The target is an RNA-binding protein from a Candidatus Methanomethylophilaceae archaeon.

Target sequence: MKGLKDDVKEVSEALAEAEKKRELALAESRKIIRLSKNAIHAIHVGSDPSEIMKEMEENLDAMASKLSEDMLLSGPAADAMMEFTEAELLYDVIEDARLRSPEELNVTPQAWIMGLADTVGEIRRVIVGSLMDGDRKRAKALFAAMEDIAEEILMFDVPDAVIPLRRKQDIVRGIVEKTRSDMLNASLR

Starting minibinder: RRDRARRNFRYQLAFFRELLAYSDDFDRAVRIAYRFLAAFRRAYPDLYGPARDYLEREIARFRARRR

Modelled complex:
């Protein structure tokens, strides 16, 4: 049975290495998600998110370079990429900038589209705030951007196993209708 | 960096395969794929040609299977 002992040792070492990578993925993902939520909060309270966004971009690039493609396509790293995308694209919308692509953000296309869908809710939050402030011009511009984003999200017709988007599409559809009603009500005043 | 470019290229190719293989509306999937290719071209112009060539081969392959 010579070689069986070496084979068992080799498998044991591979399992230990896989567990180490999984724990790294969890730790990096939690940090990116926390930074992304902090950036979204900063945007909503009118604080400058630039330093938070720089840190989350550095952490995302570090995570992407350390983890395998399989680990980046699913699980906690994919969740982190999705939250990261939401924060970055919300900032692009608020700044009336071109939406950055998945490649520019260094995220998978799957995480990008899911994060974009989640951005719609954050845009609504800014629109409602603008209407409360009486800034109808800003609210109209943001609502037009919301409608364009929603059209793109609602275009996808793939199984949830590929991109788990169906629930998000339902939410996006509802948010657009609710925001349209808010825009109409504001115009009647 | 070159590592980032190669990683994003592989992401894009995998996305094309999944989109074309699993979409119920193939013509819509093709339109979506070309929109992502256009964004990819802006980020990685040197890799646009290979990405486009891959997409067009996969479109032809999946069309032949549907007929």
């Amino acid at each position: 049975m010579k070689g069986l002992k070496d084979d068992v040792k080799e498998v044991s070492e591979a399992l230990a290495e896989a567990e180490k990578k999984r724990e790294l993925a969890l730790a990096e993902s939690r940090k990116i998600i926390r930074l992304s939520k902090n950036a979204i909060h900063a945007i909503h309270v009118g604080s400058d998110p630039s330093e938070i966004m720089k840190e989350m971009e550095e952490n995302l690039d570090a995570m992407a370079s350390k983890l395998s493609e399989d680990m980046l396509l699913s699980g906690p790293a994919a969740d982190a990429m999705m939250e990261f995308t939401e924060a970055e694209l919300l900032y692009d919308v608020i700044e009336d900038a071109r939406l950055r692509s998945p490649e520019e953000l260094n995220v998978t296309p799957q995480a990008w589209i899911m994060g974009l869908a989640d951005t719609v809710g954050e845009i609504r939050r800014v629109i409602v705030g603008s209407l409360m402030d009486g800034d109808r011009k800003r609210a109209k511009a943001l609502f037009a951007a919301m409608e364009d984003i929603a059209e793109e999200i609602l275009m996808f017709d793939v199984p949830d196993a590929v991109i788990p988007l169906r629930r998000k599409q339902d939410i996006v559809r509802g948010i657009v209708e609710k925001t349209r009603s808010d825009m109409l009500n504001a115009s009647l005043r | 960096r070159r590592d980032r470019a190669r990683r994003n290229f592989r992401y894009q190719l995998a996305f094309f395969r999944e989109l074309l293989a699993y979409s119920d509306d193939f013509d819509r999937a093709v339109r979506i794929a070309y929109r992502f290719l256009a964004a990819f071209r802006r980020a990685y112009p040197d890799l646009y040609g290979p990405a486009r060539d891959y997409l067009e081969r996969e479109i032809a392959r999946f069309r032949a299977r549907r007929r």

All structures and binding outcomes here are computed predictions, not measurements.

Q: Is Y22M+F36W in the starting binder good or bad for binding?

A: Bad, by prediction. Originally, Y22 in binder helix 1 rests against target P159 and V162, while F36 in helix 2 sits among target P102, P109, W112 and F156. The candidate has no reliable placement. Tryptophan may crowd that hydrophobic patch, but neither substitution can be blamed alone.

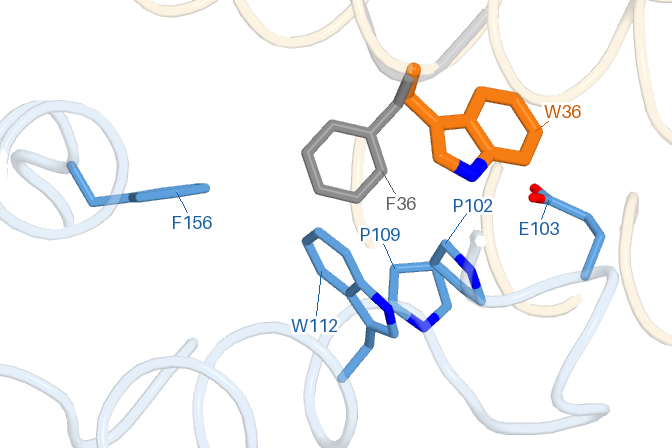
F36W overlaid on the earlier pose, with the old side chain gray, the new one orange, and target residues including P102, P109, W112 and F156 blue. In every panel, a dashed line is a polar contact in that particular model; the text counts only contacts that most of the models share.

Q: How does R7W alter recognition of the target?

A: Predicted recognition worsens. R7 in helix 1 lies against target A64, and with tryptophan the binding mode becomes uncertain. A rigid ring may fit less well than flexible arginine.

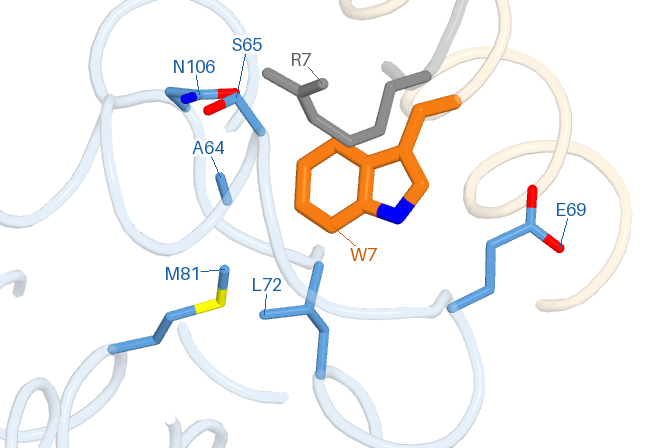
R7W near target A64, S65 and N106.

Q: Gain, loss or no change from F15N?

A: A predicted loss. F15 in helix 1 meets target P109 and Q110, whereas the candidate finds no convincing fit. Small, polar asparagine probably cannot replace the ring's nonpolar surface.

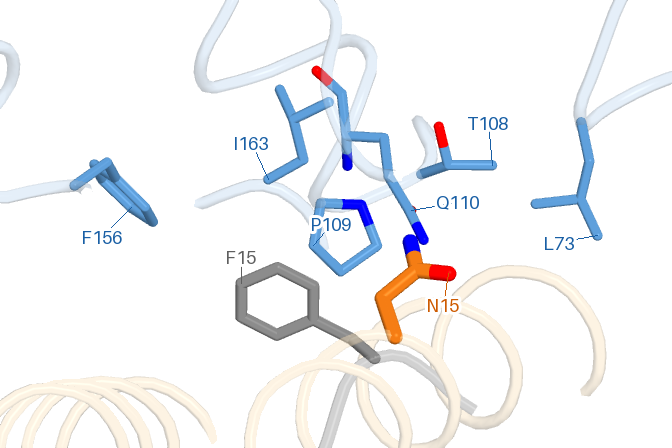
F15N overlaid on the earlier pose, near target P109 and Q110.

Q: Would D24R make binding weaker or stronger?

A: Much stronger, the prediction says. Binder D24, in the loop between helices 1 and 2, forms a backbone hydrogen bond with target D157 but brings two negative charges together. Arginine keeps a backbone bond and presumably relieves the repulsion. The backbone of binder D25 also bonds to target D157, and binder Y11 reaches target P109. This candidate becomes the current lead.

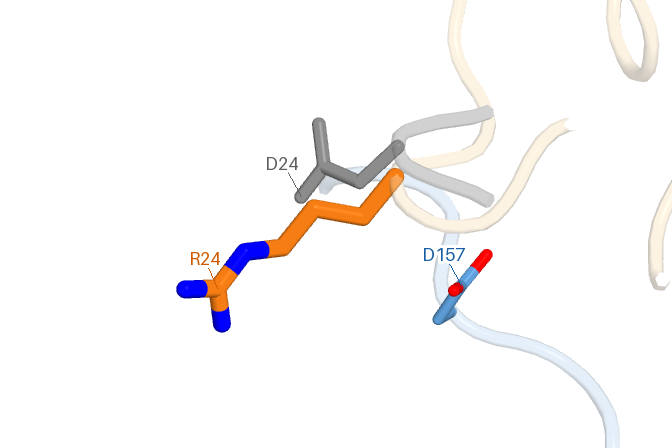
D24R beside target D157.

Q: Might Y11S+S23Y be expected to bind differently from the current lead?

A: Yes, far poorer binding is expected. Y11 in helix 1 covers target E69, V107, T108 and P109, a surface serine only grazes. In the binder loop, Y23 adds packing against target F156, D157 and V158, plus hydrogen bonds to the target backbone, where S23 made little contact. The loss at position 11 may outweigh these gains, though the effects are not separated.

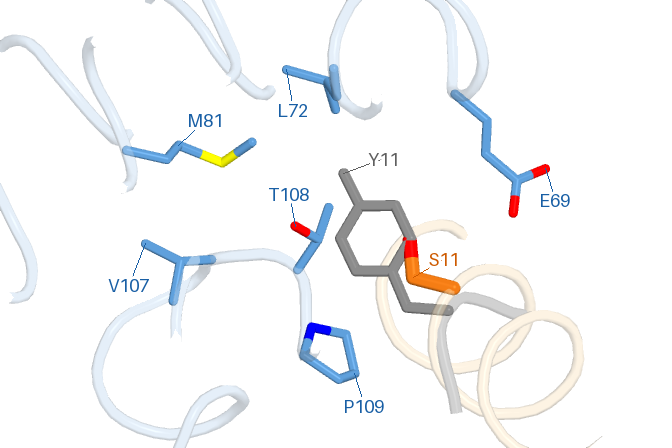
Y11S near target E69, V107, T108 and P109.

Q: How does Y11N+Y22M compare with the current lead as a binder?

A: It is predicted to be far poorer. Helix 1 gives up the tyrosines lying against the target's P109 region and V162, and no dependable complex emerges. Lost aromatic packing at either site could be responsible.

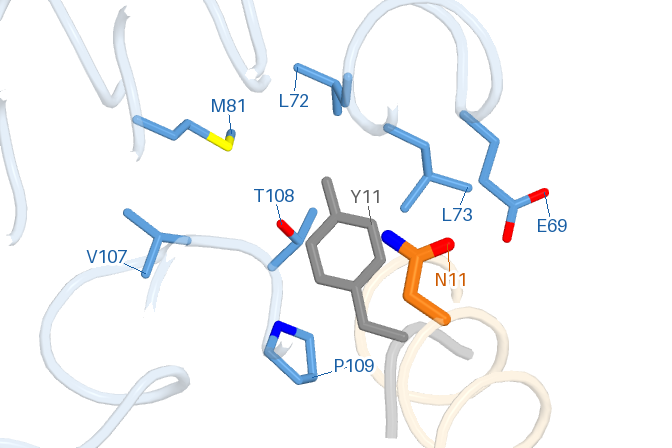
Y11N near target E69, V107, T108 and P109.

Q: Is Y22H good or bad for binding?

A: Very bad, as modelled. Histidine keeps tyrosine's contact with target V162 and adds P159. However, binder E18 loses its hydrogen bond to target Q110 and its contact with V162, and binder Y11 leaves target P109. The smaller, more polar ring may change how helix 1 sits.

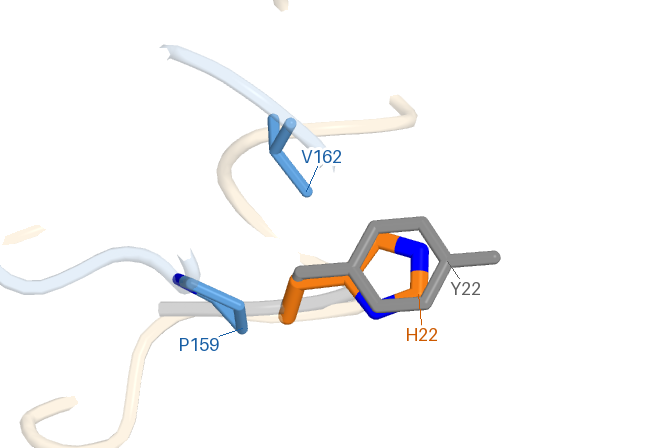
Y22H beside target P159 and V162.

Q: How does R24D+R35K alter recognition?

A: Predicted recognition worsens sharply. In the current lead, binder R24 bonds through its backbone to target D157, and R35 in helix 2 forms a salt bridge with target E152. The candidate cannot be placed reliably. Restored repulsion at position 24 is a likely cause, given the D24R result, while the effect of the shorter lysine is unresolved.

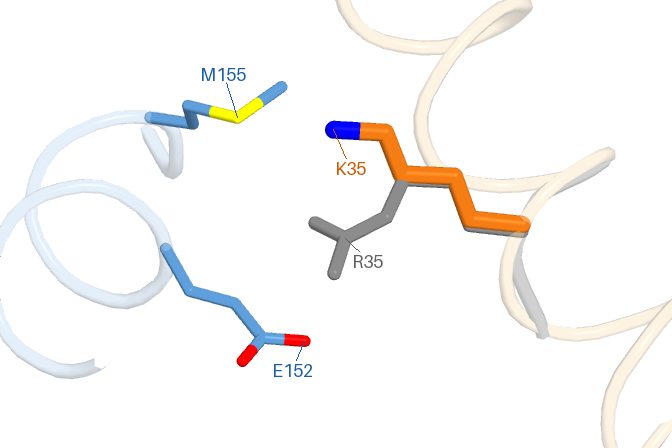
R35K overlaid on the earlier pose, near target E152 and M155.

Q: Gain, loss or no change from N8Q+S23A?

A: A computed loss. Like asparagine, glutamine in helix 1 touches target E103 and hydrogen-bonds to N106. Like serine, alanine in the loop only brushes target D157 and V158. Elsewhere, binder Y11 loses target P109, and binder F15 and L19 lose target F156. The contacts at the substituted positions do not explain why.

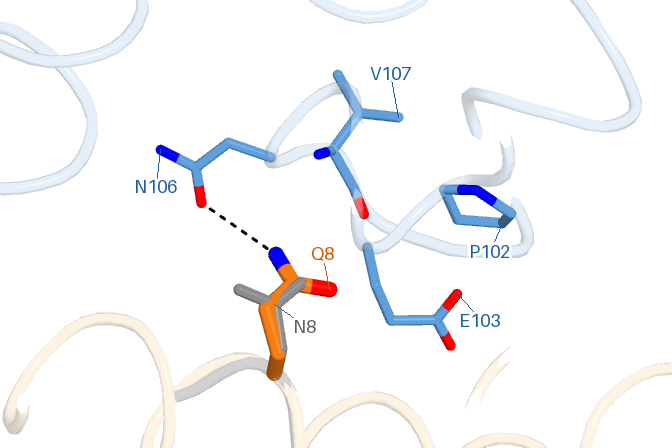
N8Q near target E103 and N106.

Q: Would Y22G+S23V bind more weakly or more strongly than the current lead?

A: Much more weakly, by prediction. Valine gains packing against target V158, but glycine hardly reaches target V162, where tyrosine rested. Binder R4, R7 and Y11 also lose contacts. Glycine may both strip away packing and loosen the end of helix 1, although valine could contribute.

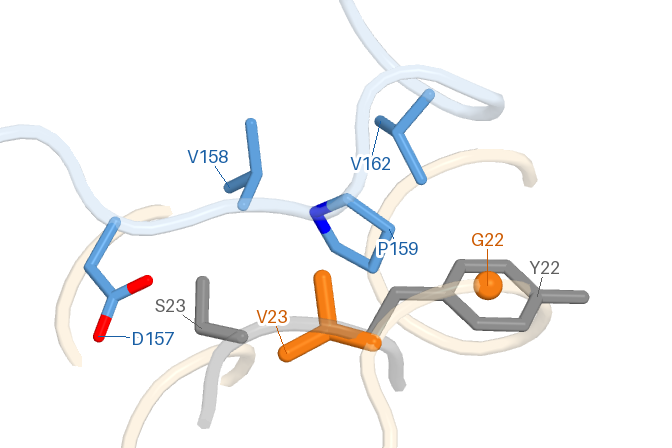
Y22G+S23V near target D157, V158, P159 and V162.

Q: Might F15L+R24N be expected to change binding?

A: Yes, much poorer binding is expected. Binder F15 lies against target P109, Q110 and F156, and binder R24 bonds to target D157. With both replaced, the binding mode is uncertain. Leucine offers less surface and asparagine has no positive charge, so either could matter.

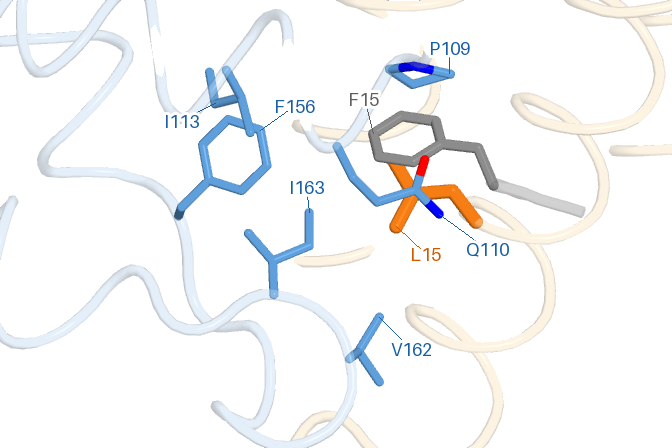
F15L near target P109, Q110 and F156.

Q: How does F9L+R28H compare with the current lead as a binder?

A: It is predicted to be better. Position 9 in helix 1 has no consistent target contact with either side chain. In helix 2, R28 touches target M155, while histidine reaches both M155 and F156, suggesting that a compact ring suits this nonpolar patch.

Helix 1 contacts shift too. Binder A5 meets target E103, binder N8 bonds to the backbone of target V107, and binder Q12 meets target P109, while binder R4 and R7 give up some contacts. Neither substitution earns sole credit, and both join D24R in the current lead.

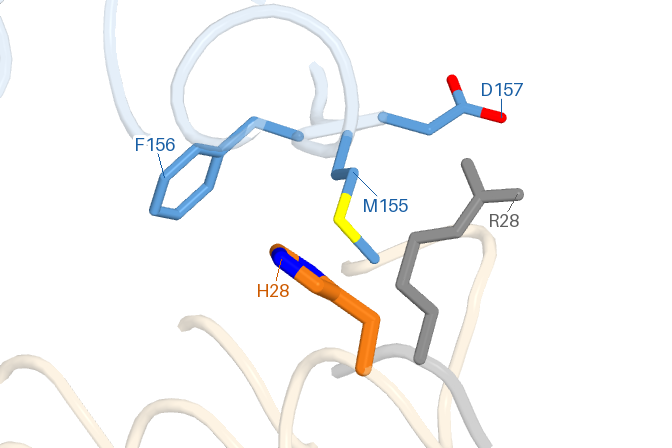
R28H beside target M155, F156 and D157.

Q: Is R4Q+F15H good or bad for binding?

A: Very bad, by prediction. R4, early in helix 1, forms a salt bridge with target D61 and touches N106. Binder F15 now nestles among target P109, Q110, I113 and I163. The candidate has no trustworthy placement, perhaps because it loses the charge, puts a polar ring in a largely hydrophobic site, or both.

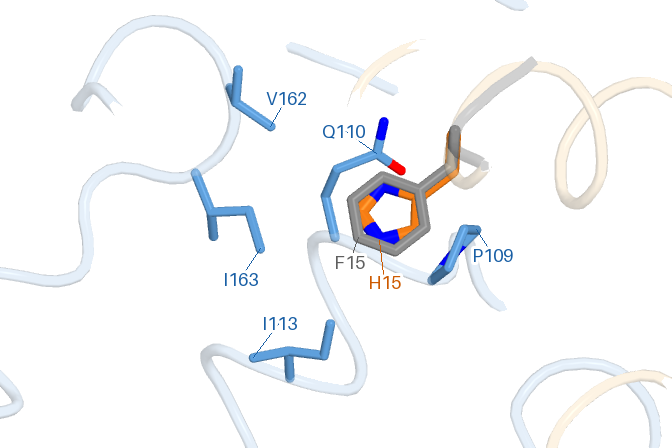
F15H overlaid on the earlier pose, near target P109, Q110, I113 and I163.

Q: How does F15V alter recognition?

A: Modelled recognition worsens greatly. Without phenylalanine against target P109, Q110, I113 and I163, no clear binding mode remains. Valine is nonpolar but short and less suited to helices, so hydrophobicity alone seems insufficient here.

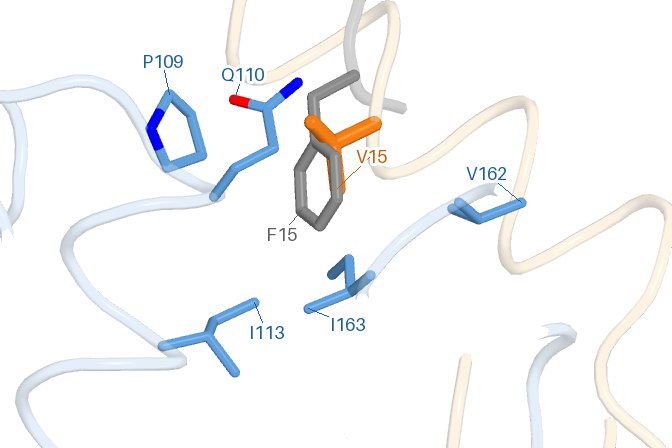
F15V near target P109, Q110, I113 and I163.

Q: Gain, loss or no change from R4T+L19F?

A: A large predicted loss. Threonine lacks arginine's salt bridge to target D61 and only skims N106. Further along helix 1, F19 presses against target F156 and V158, which leucine scarcely reached. Binder A5 and N8 lose target E103, although other contacts form. The missing charge or the added bulk may reposition the helix.

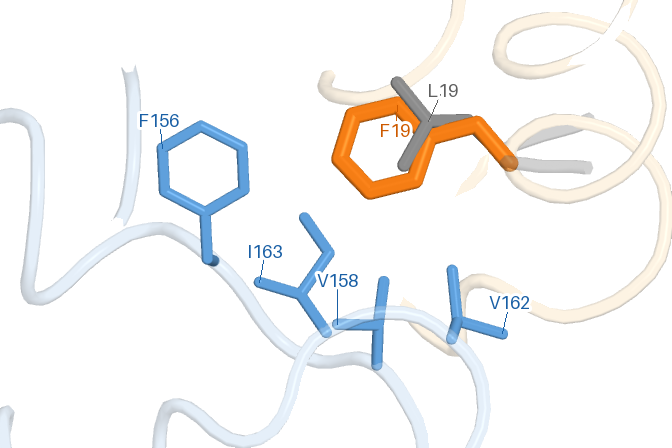
L19F near target F156, V158, V162 and I163.

The best design overall carries F9L+D24R+R28H and is predicted to bind far better than the start.

Final sequence: RRDRARRNLRYQLAFFRELLAYSRDFDHAVRIAYRFLAAFRRAYPDLYGPARDYLEREIARFRARRR

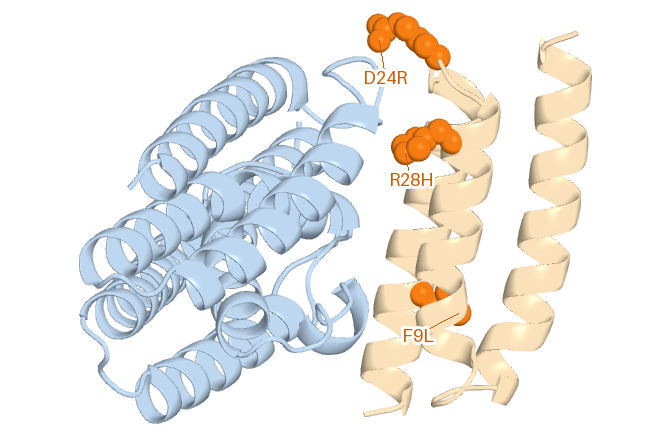
The final complex, with the target pale blue, the binder pale orange and the F9L+D24R+R28H side chains as orange spheres.

The predictions favor aromatic side chains across this target's nonpolar surface: binder F15 and F36 around target P109 and I113, binder Y11 against target E69 and L72, and binder Y22 against target P159 and V162. Single substitutions support F15 and Y22, whereas the evidence for Y11 and F36 comes from pairs. Binder H28 beside target M155 and F156 is favored together with binder L9.

They also favor positive charge facing the target's acidic residues. Binder R24 at target D157 is the clearest case, with less direct support for binder R4 at target D61 and binder R35 at target E152. They argue against an acidic residue at binder position 24, tryptophan at 7, and smaller or more polar replacements at 11, 15 and 22.